# A Helical Minibinder on a Phosphopantetheine-Binding Protein, Edit by Edit

## Which surface does the binder cover?

The binder covers a mostly helical face of a phosphopantetheine-binding protein from Bacillales. Greasy side chains line its middle, acidic ones crowd around them, and one arginine interrupts the negative charge. Everything here, structures and outcomes alike, is computed; no assay has tested any of it.

Target sequence: MNINVMDVLLEIIKKYYKQSSDIEINKNTKIKTLKFDSISFIRIIVEIEERLNIQFDDDFLLIEKYEILGDLEKYVLQKLNDSRT

Starting binder, 64 residues: DDPRERKIAVLSRDIAFLRDMKRRIARRRDRESDAIRRMITEQIPDVARMLRDLIKIELREARQ

Folding the sequences together gives this model.
């Protein structure tokens, strides 16, 4: 089964992004413009971990590690590749 | 109140406080501020991990 990581990320992020969907959210979107508070970002990560069966390193639980959504996608792709048998 | 929900709220406030302190200290360039910044930087990931672990349990229980 081929997983589109960006589609998964967008689905999860839209659950926690409370503003109208009139702005396009894509891989170039700066994560800070989405204005997540600390707990919302951690909740997003937990949903990613459970959906994709991966575990983020402790330092990478922090929103400051990512500038754009594409940075988060790249990290998730790396963790998925690391977890393959 | 749910004890786990209360702990999540406390840890969420702790991480927000630590980030605010780190941001305020980032504007200072003295030796004491550098030491405090380093200590805060080492603590933030531990608090985030504790939050992630609690929220993961919350999510899994909601699915049952």

On the target, I39, I42, V46, L61 and L62 supply the greasy contacts, E49, E50, D58, D59 and E64 the acidic ones, and R43 the positive charge. The binder meets them with two helices. Each round edits the parent sequence, meaning the best design up to that point.

## R49E

Q: Does R49E raise, lower or preserve predicted binding to the target?

A: It lowers it, by a large margin. In the parent sequence, R49 on the binder's second helix packs on target D58 and forms a salt bridge with it. E49 holds no steady contact, and the pose shifts: binder R19 leaves S38 and E64 for D59. A likely reason is charge, since glutamate brings a negative group towards an acidic patch.

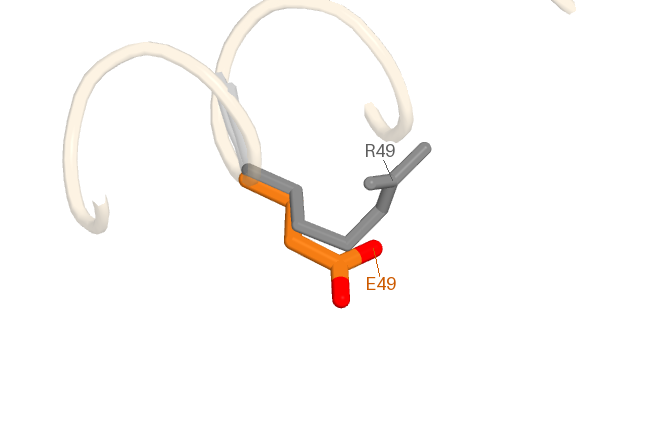
Close-up of R49E, old side chain gray and new one orange, with the old binder laid onto the new pose; target residues would be blue, but none is close enough to be drawn. These views use one predicted model apiece and draw its polar contacts as dashes; the text follows the consensus of the predictions, so the two can differ.

## S12F

Q: Is the S12F variant worth synthesizing if the goal is tighter binding?

A: Probably not; it is predicted to bind worse. S12, on the first helix, packs on target I39. F12 keeps that contact and adds S38, but neighboring R19 loses its hydrogen bond to S38. The larger ring may disturb that polar contact, though the contacts alone don't settle the matter.

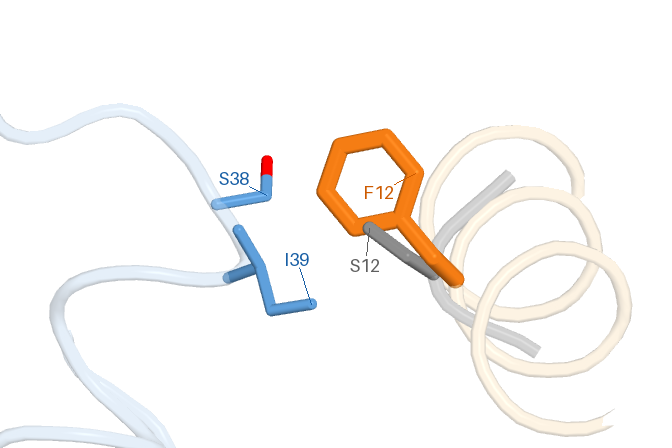
Close-up of S12F beside target residues S38 and I39.

## I55P/K56L/L59F

Q: Is the I55P/K56L/L59F variant a stronger binder?

A: No, it is predicted to be a much weaker one. In the parent sequence, I55 packs on I42, R43 and V46, K56 pairs with E49, and L59 packs on V46 and E50. The variant has no reliable modelled pose, so its new contacts can't be read. Proline tends to disrupt a helix, which may be the main trouble, but the three edits can't be separated.

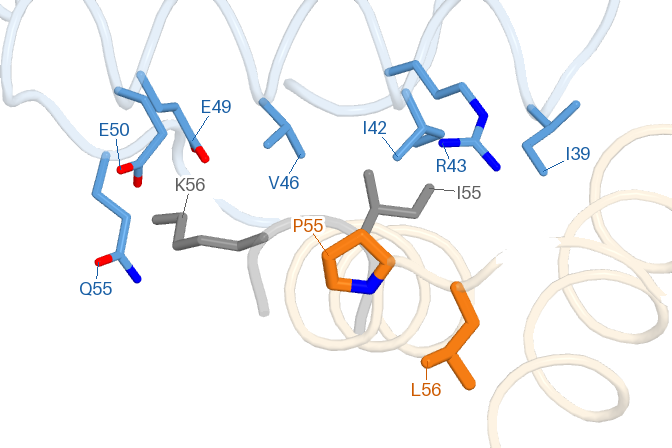
Close-up of I55P and K56L, the variant laid onto the earlier design's pose, with target residues I39, I42, R43, V46, E49, E50 and Q55.

## R49K

Q: Is it correct to say that R49K outperforms the parent sequence in predicted binding?

A: Incorrect; it underperforms, though the drop is smaller than with R49E. Lysine keeps the positive charge, yet K49 makes no steady contact and the salt bridge to D58 is gone. The pose shifts again, with R19 moving to D59. It seems that a positive charge here is not enough unless the side chain also holds D58.

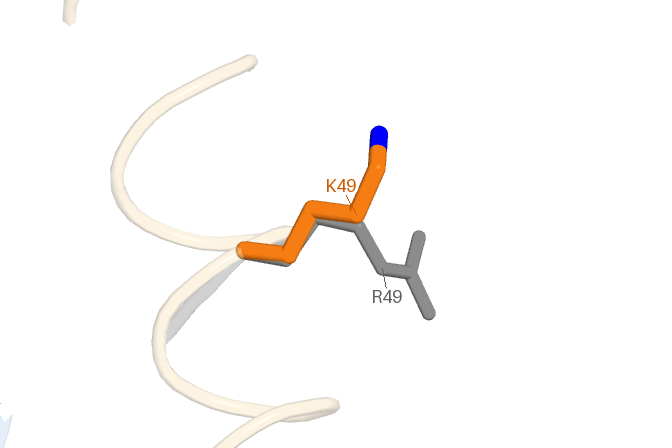
Close-up of R49K, with the old binder laid onto the new pose and no target residue close enough to be drawn.

## S12A/R19H/R49W/L51Y

Q: Do the edits S12A/R19H/R49W/L51Y raise, lower or preserve predicted binding?

A: They lower it greatly. Many contacts survive: A12 still packs on I39, H19 hydrogen-bonds to S38 and E64, W49 packs on D58 and hydrogen-bonds to it, and Y51 adds I39 and R43 to I42. What disappears is the salt bridge from R49 to D58, along with the one from R19 to E64. Losing charge pairing at position 49 may contribute, but four edits share the result.

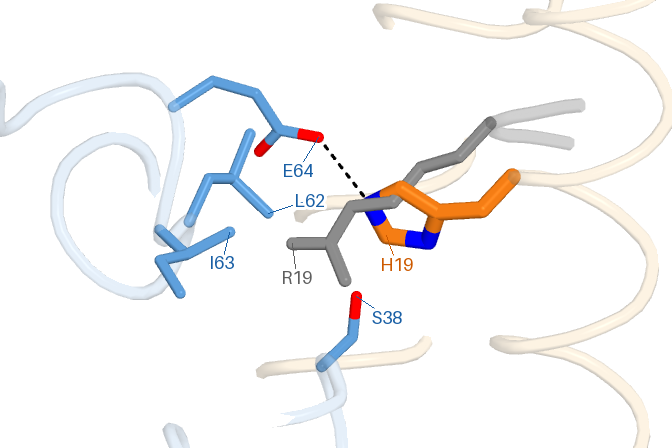
Close-up of R19H with target residues S38, L62, I63 and E64.

## I8T/R52L/R63S

Q: Is the I8T/R52L/R63S variant worth making for tighter binding?

A: No, it is expected to bind far worse, and it has no dependable modelled pose. I8 only grazes I39 and R43, and R63 pairs with E50. R52 does much more: it packs on V46, E49, Q55 and L61, forms salt bridges with E49 and D58, and hydrogen-bonds to the backbone of F56. Leucine cannot replace those charged contacts, a plausible cause that this round doesn't isolate.

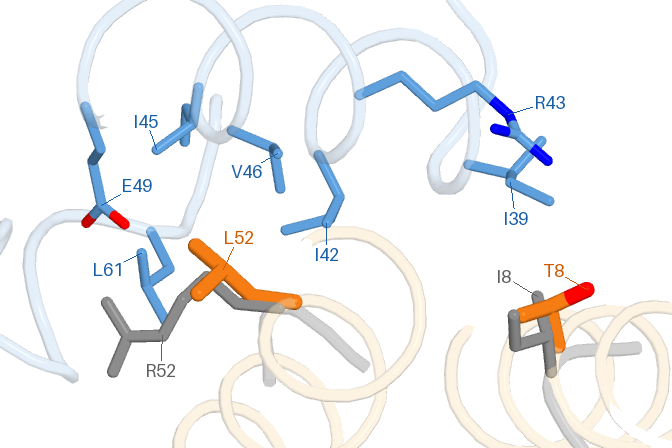
Close-up of R52L and I8T with target residues I39, I42, R43, I45, V46, E49 and L61.

## R49D/L51Q/E58A

Q: Is the R49D/L51Q/E58A variant a stronger binder?

A: No, the prediction is a much weaker one. D49 now sits near D58 with the same charge, where R49 had a salt bridge. Q51 still packs on I42, and A58 gives up the pairing with R43, which binder E5 takes over. S12 and R19 also lose their contacts. Repulsion between D49 and D58 is a reasonable suspect, with the other edits still in play.

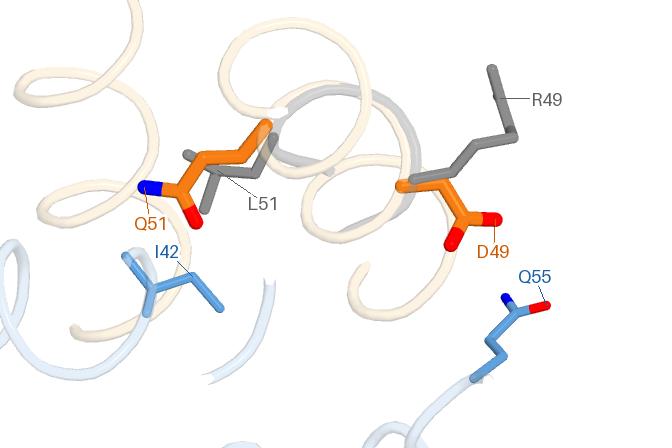
Close-up of R49D and L51Q, the old binder laid onto the new pose, with target residues I42 and Q55.

## R19A/A48I/E58A/L59A

Q: Is it correct that R19A/A48I/E58A/L59A outperforms the parent sequence in the predictions?

A: Incorrect; it falls far short. I48 packs on I42, L61 and L62, where A48 reaches only L61. Against that gain, A19, A58 and A59 hold no steady contacts, so the partners of R19, E58 and L59 are given up, although E5 again pairs with R43. Small alanines probably leave too little side chain to hold the surface, but no single edit can be blamed.

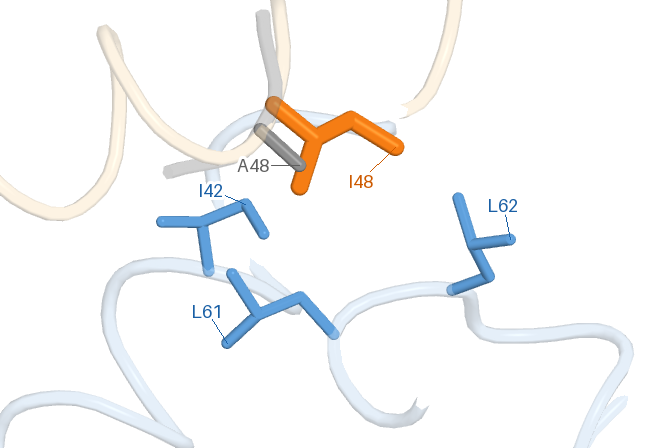
Close-up of A48I with target residues I42, L61 and L62.

## R19F/I44A/A48P/R52Q

Q: Does R19F/I44A/A48P/R52Q raise, lower or preserve predicted binding?

A: It lowers it by a wide margin, and the model gives no trustworthy pose. The parent's R19 meets S38 and E64, I44 packs on L62, A48 packs on L61, and R52 spans its broad set of partners. Proline within the second helix and an uncharged glutamine in place of R52 are both plausible causes, tangled together here.

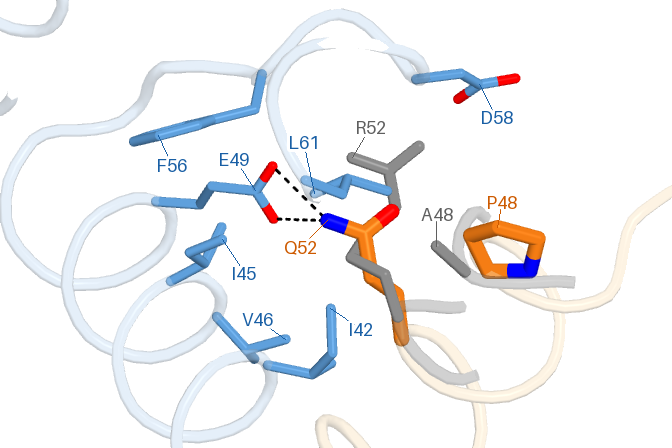
Close-up of R52Q and A48P with target residues I42, I45, V46, E49, F56, D58 and L61.

## R52I

Q: Would R52I be worth synthesizing for tighter binding?

A: No, it is predicted to bind far worse, and this time the edit stands alone. I52 packs on I45, V46 and L61 but cannot form the salt bridges to E49 and D58. Binder R49 swings over to E49, Q55 and the backbone of F56, abandoning D58. Greasy packing apparently doesn't make up for the missing charge.

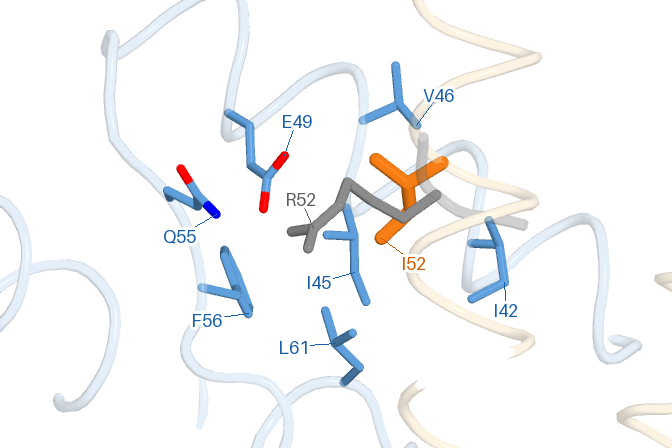
Close-up of R52I with target residues I42, I45, V46, E49, Q55, F56 and L61.

## R19E

Q: Is the R19E variant a stronger binder?

A: Yes, it is predicted to be stronger, and E19 joins the parent sequence. R19's hydrogen bond to S38 and salt bridge with E64 give way to a faint touch on S38. Elsewhere, K22 pairs with E64, I15 packs on S38 and L51 reaches I39, while R63 loses E50. Removing R19 may leave E64 free for K22, though the contacts explain the gain only in part.

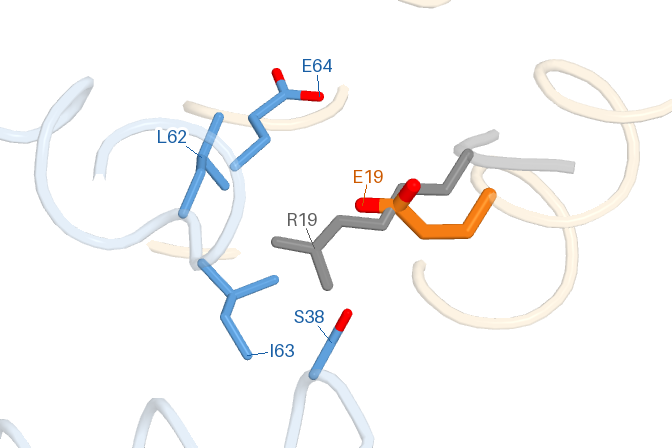
Close-up of R19E with target residues S38, L62, I63 and E64.

## I8A/I15L/A48S

Q: Is it correct to say that I8A/I15L/A48S outperforms the parent sequence in predicted binding?

A: Incorrect; it does far worse. Yet the contacts hardly change: L15 still packs on S38, S48 still packs on L61, and A8 loses only a marginal touch on R43. These contacts don't account for so large a drop.

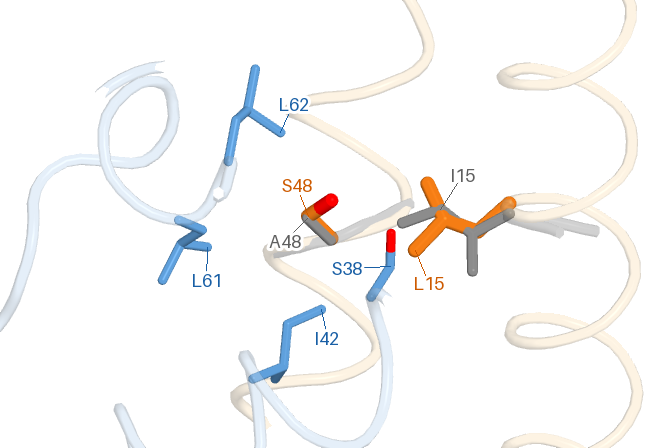
Close-up of A48S and I15L with target residues S38, I42, L61 and L62.

## A16R/P45R/I55Y/K56R

Q: Do A16R/P45R/I55Y/K56R raise, lower or preserve predicted binding?

A: They raise it, and all four are carried forward. R16 packs on I39, where A16 had no steady contact. R45 packs on D58, D59 and L62 and adds a salt bridge with D59. Y55 packs on I42 as well as R43 and V46, and R56 pairs with both E49 and E50. More positive charge against acidic residues likely helps, but the credit belongs to the group.

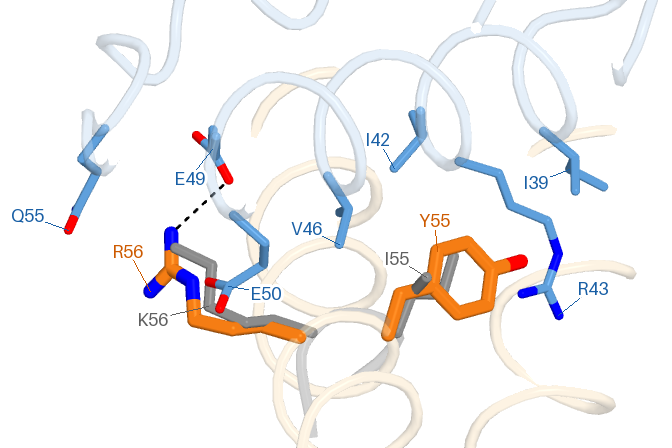
Close-up of K56R and I55Y with target residues I39, I42, R43, V46, E49, E50 and Q55.

## E19M/R52Q/R63Q

Q: Is the E19M/R52Q/R63Q variant worth synthesizing for tighter binding?

A: No, it is likely to bind much worse, with no settled modelled pose. E19 hydrogen-bonds to S38 in the parent sequence, and R63 is only marginally near E50. R52 still holds E49, D58 and the backbone of F56. Glutamine is polar but uncharged, so losing those salt bridges may weigh most, though the edits come together.

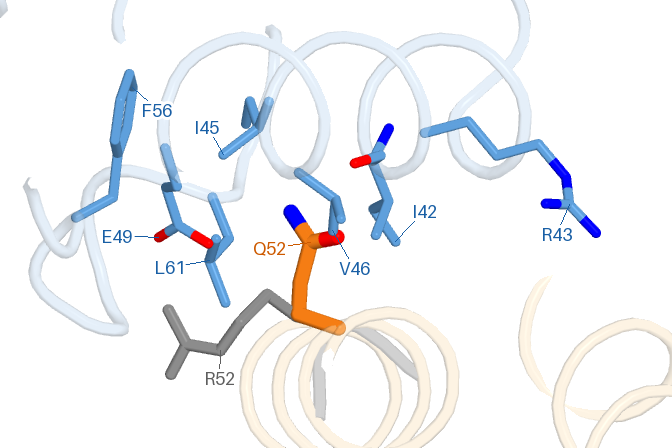
Close-up of R52Q, the variant laid onto the earlier design's pose, with target residues I42, R43, I45, V46, E49, F56 and L61.

## A48W/L51W/R63K

Q: Is the A48W/L51W/R63K variant a stronger binder?

A: No, it is predicted to be far weaker. W48 packs on S38, I42, L61 and L62, and W51 on I39, I42 and R43, both more than before. Meanwhile R16 loses I39, R52 no longer packs on E49, and Y55 leaves I42; K63 has no steady contact. Two bulky rings may crowd out their neighbors, which would explain why added packing brings no benefit.

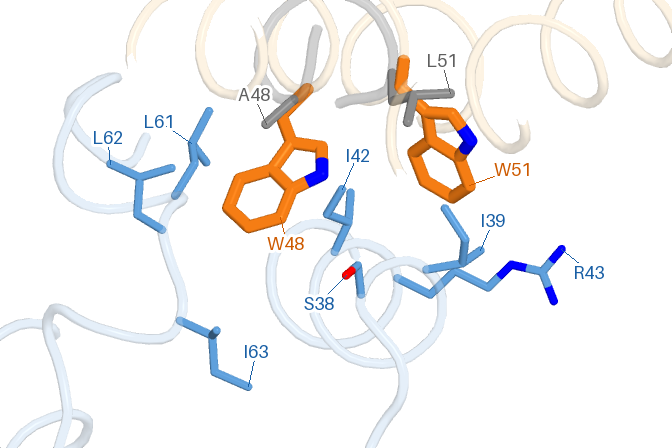
Close-up of A48W and L51W with target residues S38, I39, I42, R43, L61, L62 and I63.

## D30S/R45I/E58R

Q: Is it correct that D30S/R45I/E58R outperforms the parent sequence in predicted binding?

A: Correct; it does better, and all three edits are kept. I45 still packs on D58, D59 and L62 but gives up the salt bridge with D59. R58 sits near R43 with the same charge, replacing a salt bridge, and position 30 touches nothing before or after. S12 regains I39 and R52 regains Q55. Removing two acids from the binder may suit an acidic target overall, but the contacts don't show which edit helps.

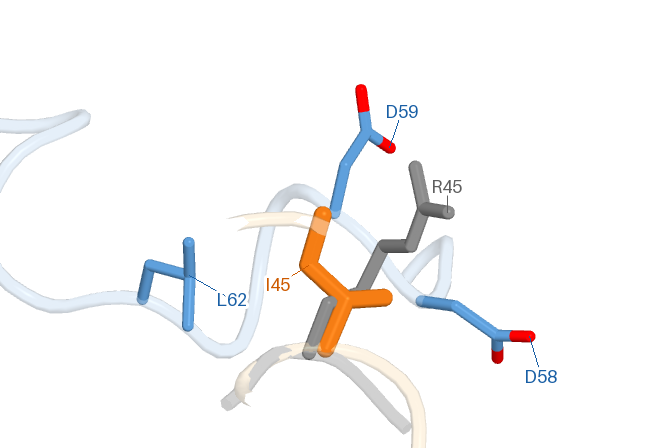
Close-up of R45I with target residues D58, D59 and L62.

## The final design

This last parent sequence is the overall best, predicted to bind far better than the starting design.

Final binder: DDPRERKIAVLSRDIRFLEDMKRRIARRRSRESDAIRRMITEQIIDVARMLRDLYRIRLREARQ

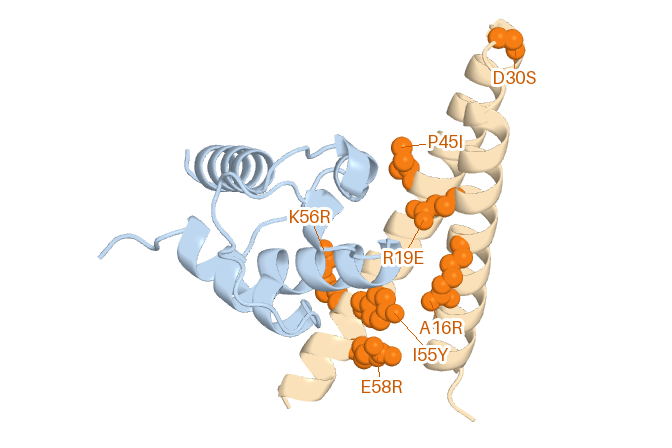
The whole final complex, target pale blue and binder pale orange, with side chains that differ from the start as orange spheres.

## What does this target want from a binder?

The predictions favor arginine at binder positions 49 and 52. R49 holds D58; glutamate and even lysine do worse there on their own. R52 bridges E49 and D58 and reaches the F56 backbone; isoleucine alone costs a great deal, and every group that replaces R52 also fails.

Further along the second helix, positively charged residues at 56, 60 and 63 suit E49 and E50, while L59 adds packing. Position 55 appears to accept a large side chain such as tyrosine over I39, R43 and V46; proline there is best avoided. Position 45 sits in improved groups as both arginine and isoleucine, so its preference stays open.

Small A48 and greasy L51 belong to the best design, and their replacements appear only in losing groups, which is suggestive rather than conclusive. On the first helix, S12 is better left small than made phenylalanine, and glutamate at 19 beats arginine, with K22 pairing with E64. The broad lesson is to match the acidic rim with well-placed arginines, and not to assume that more packing or more charge pairs means tighter predicted binding.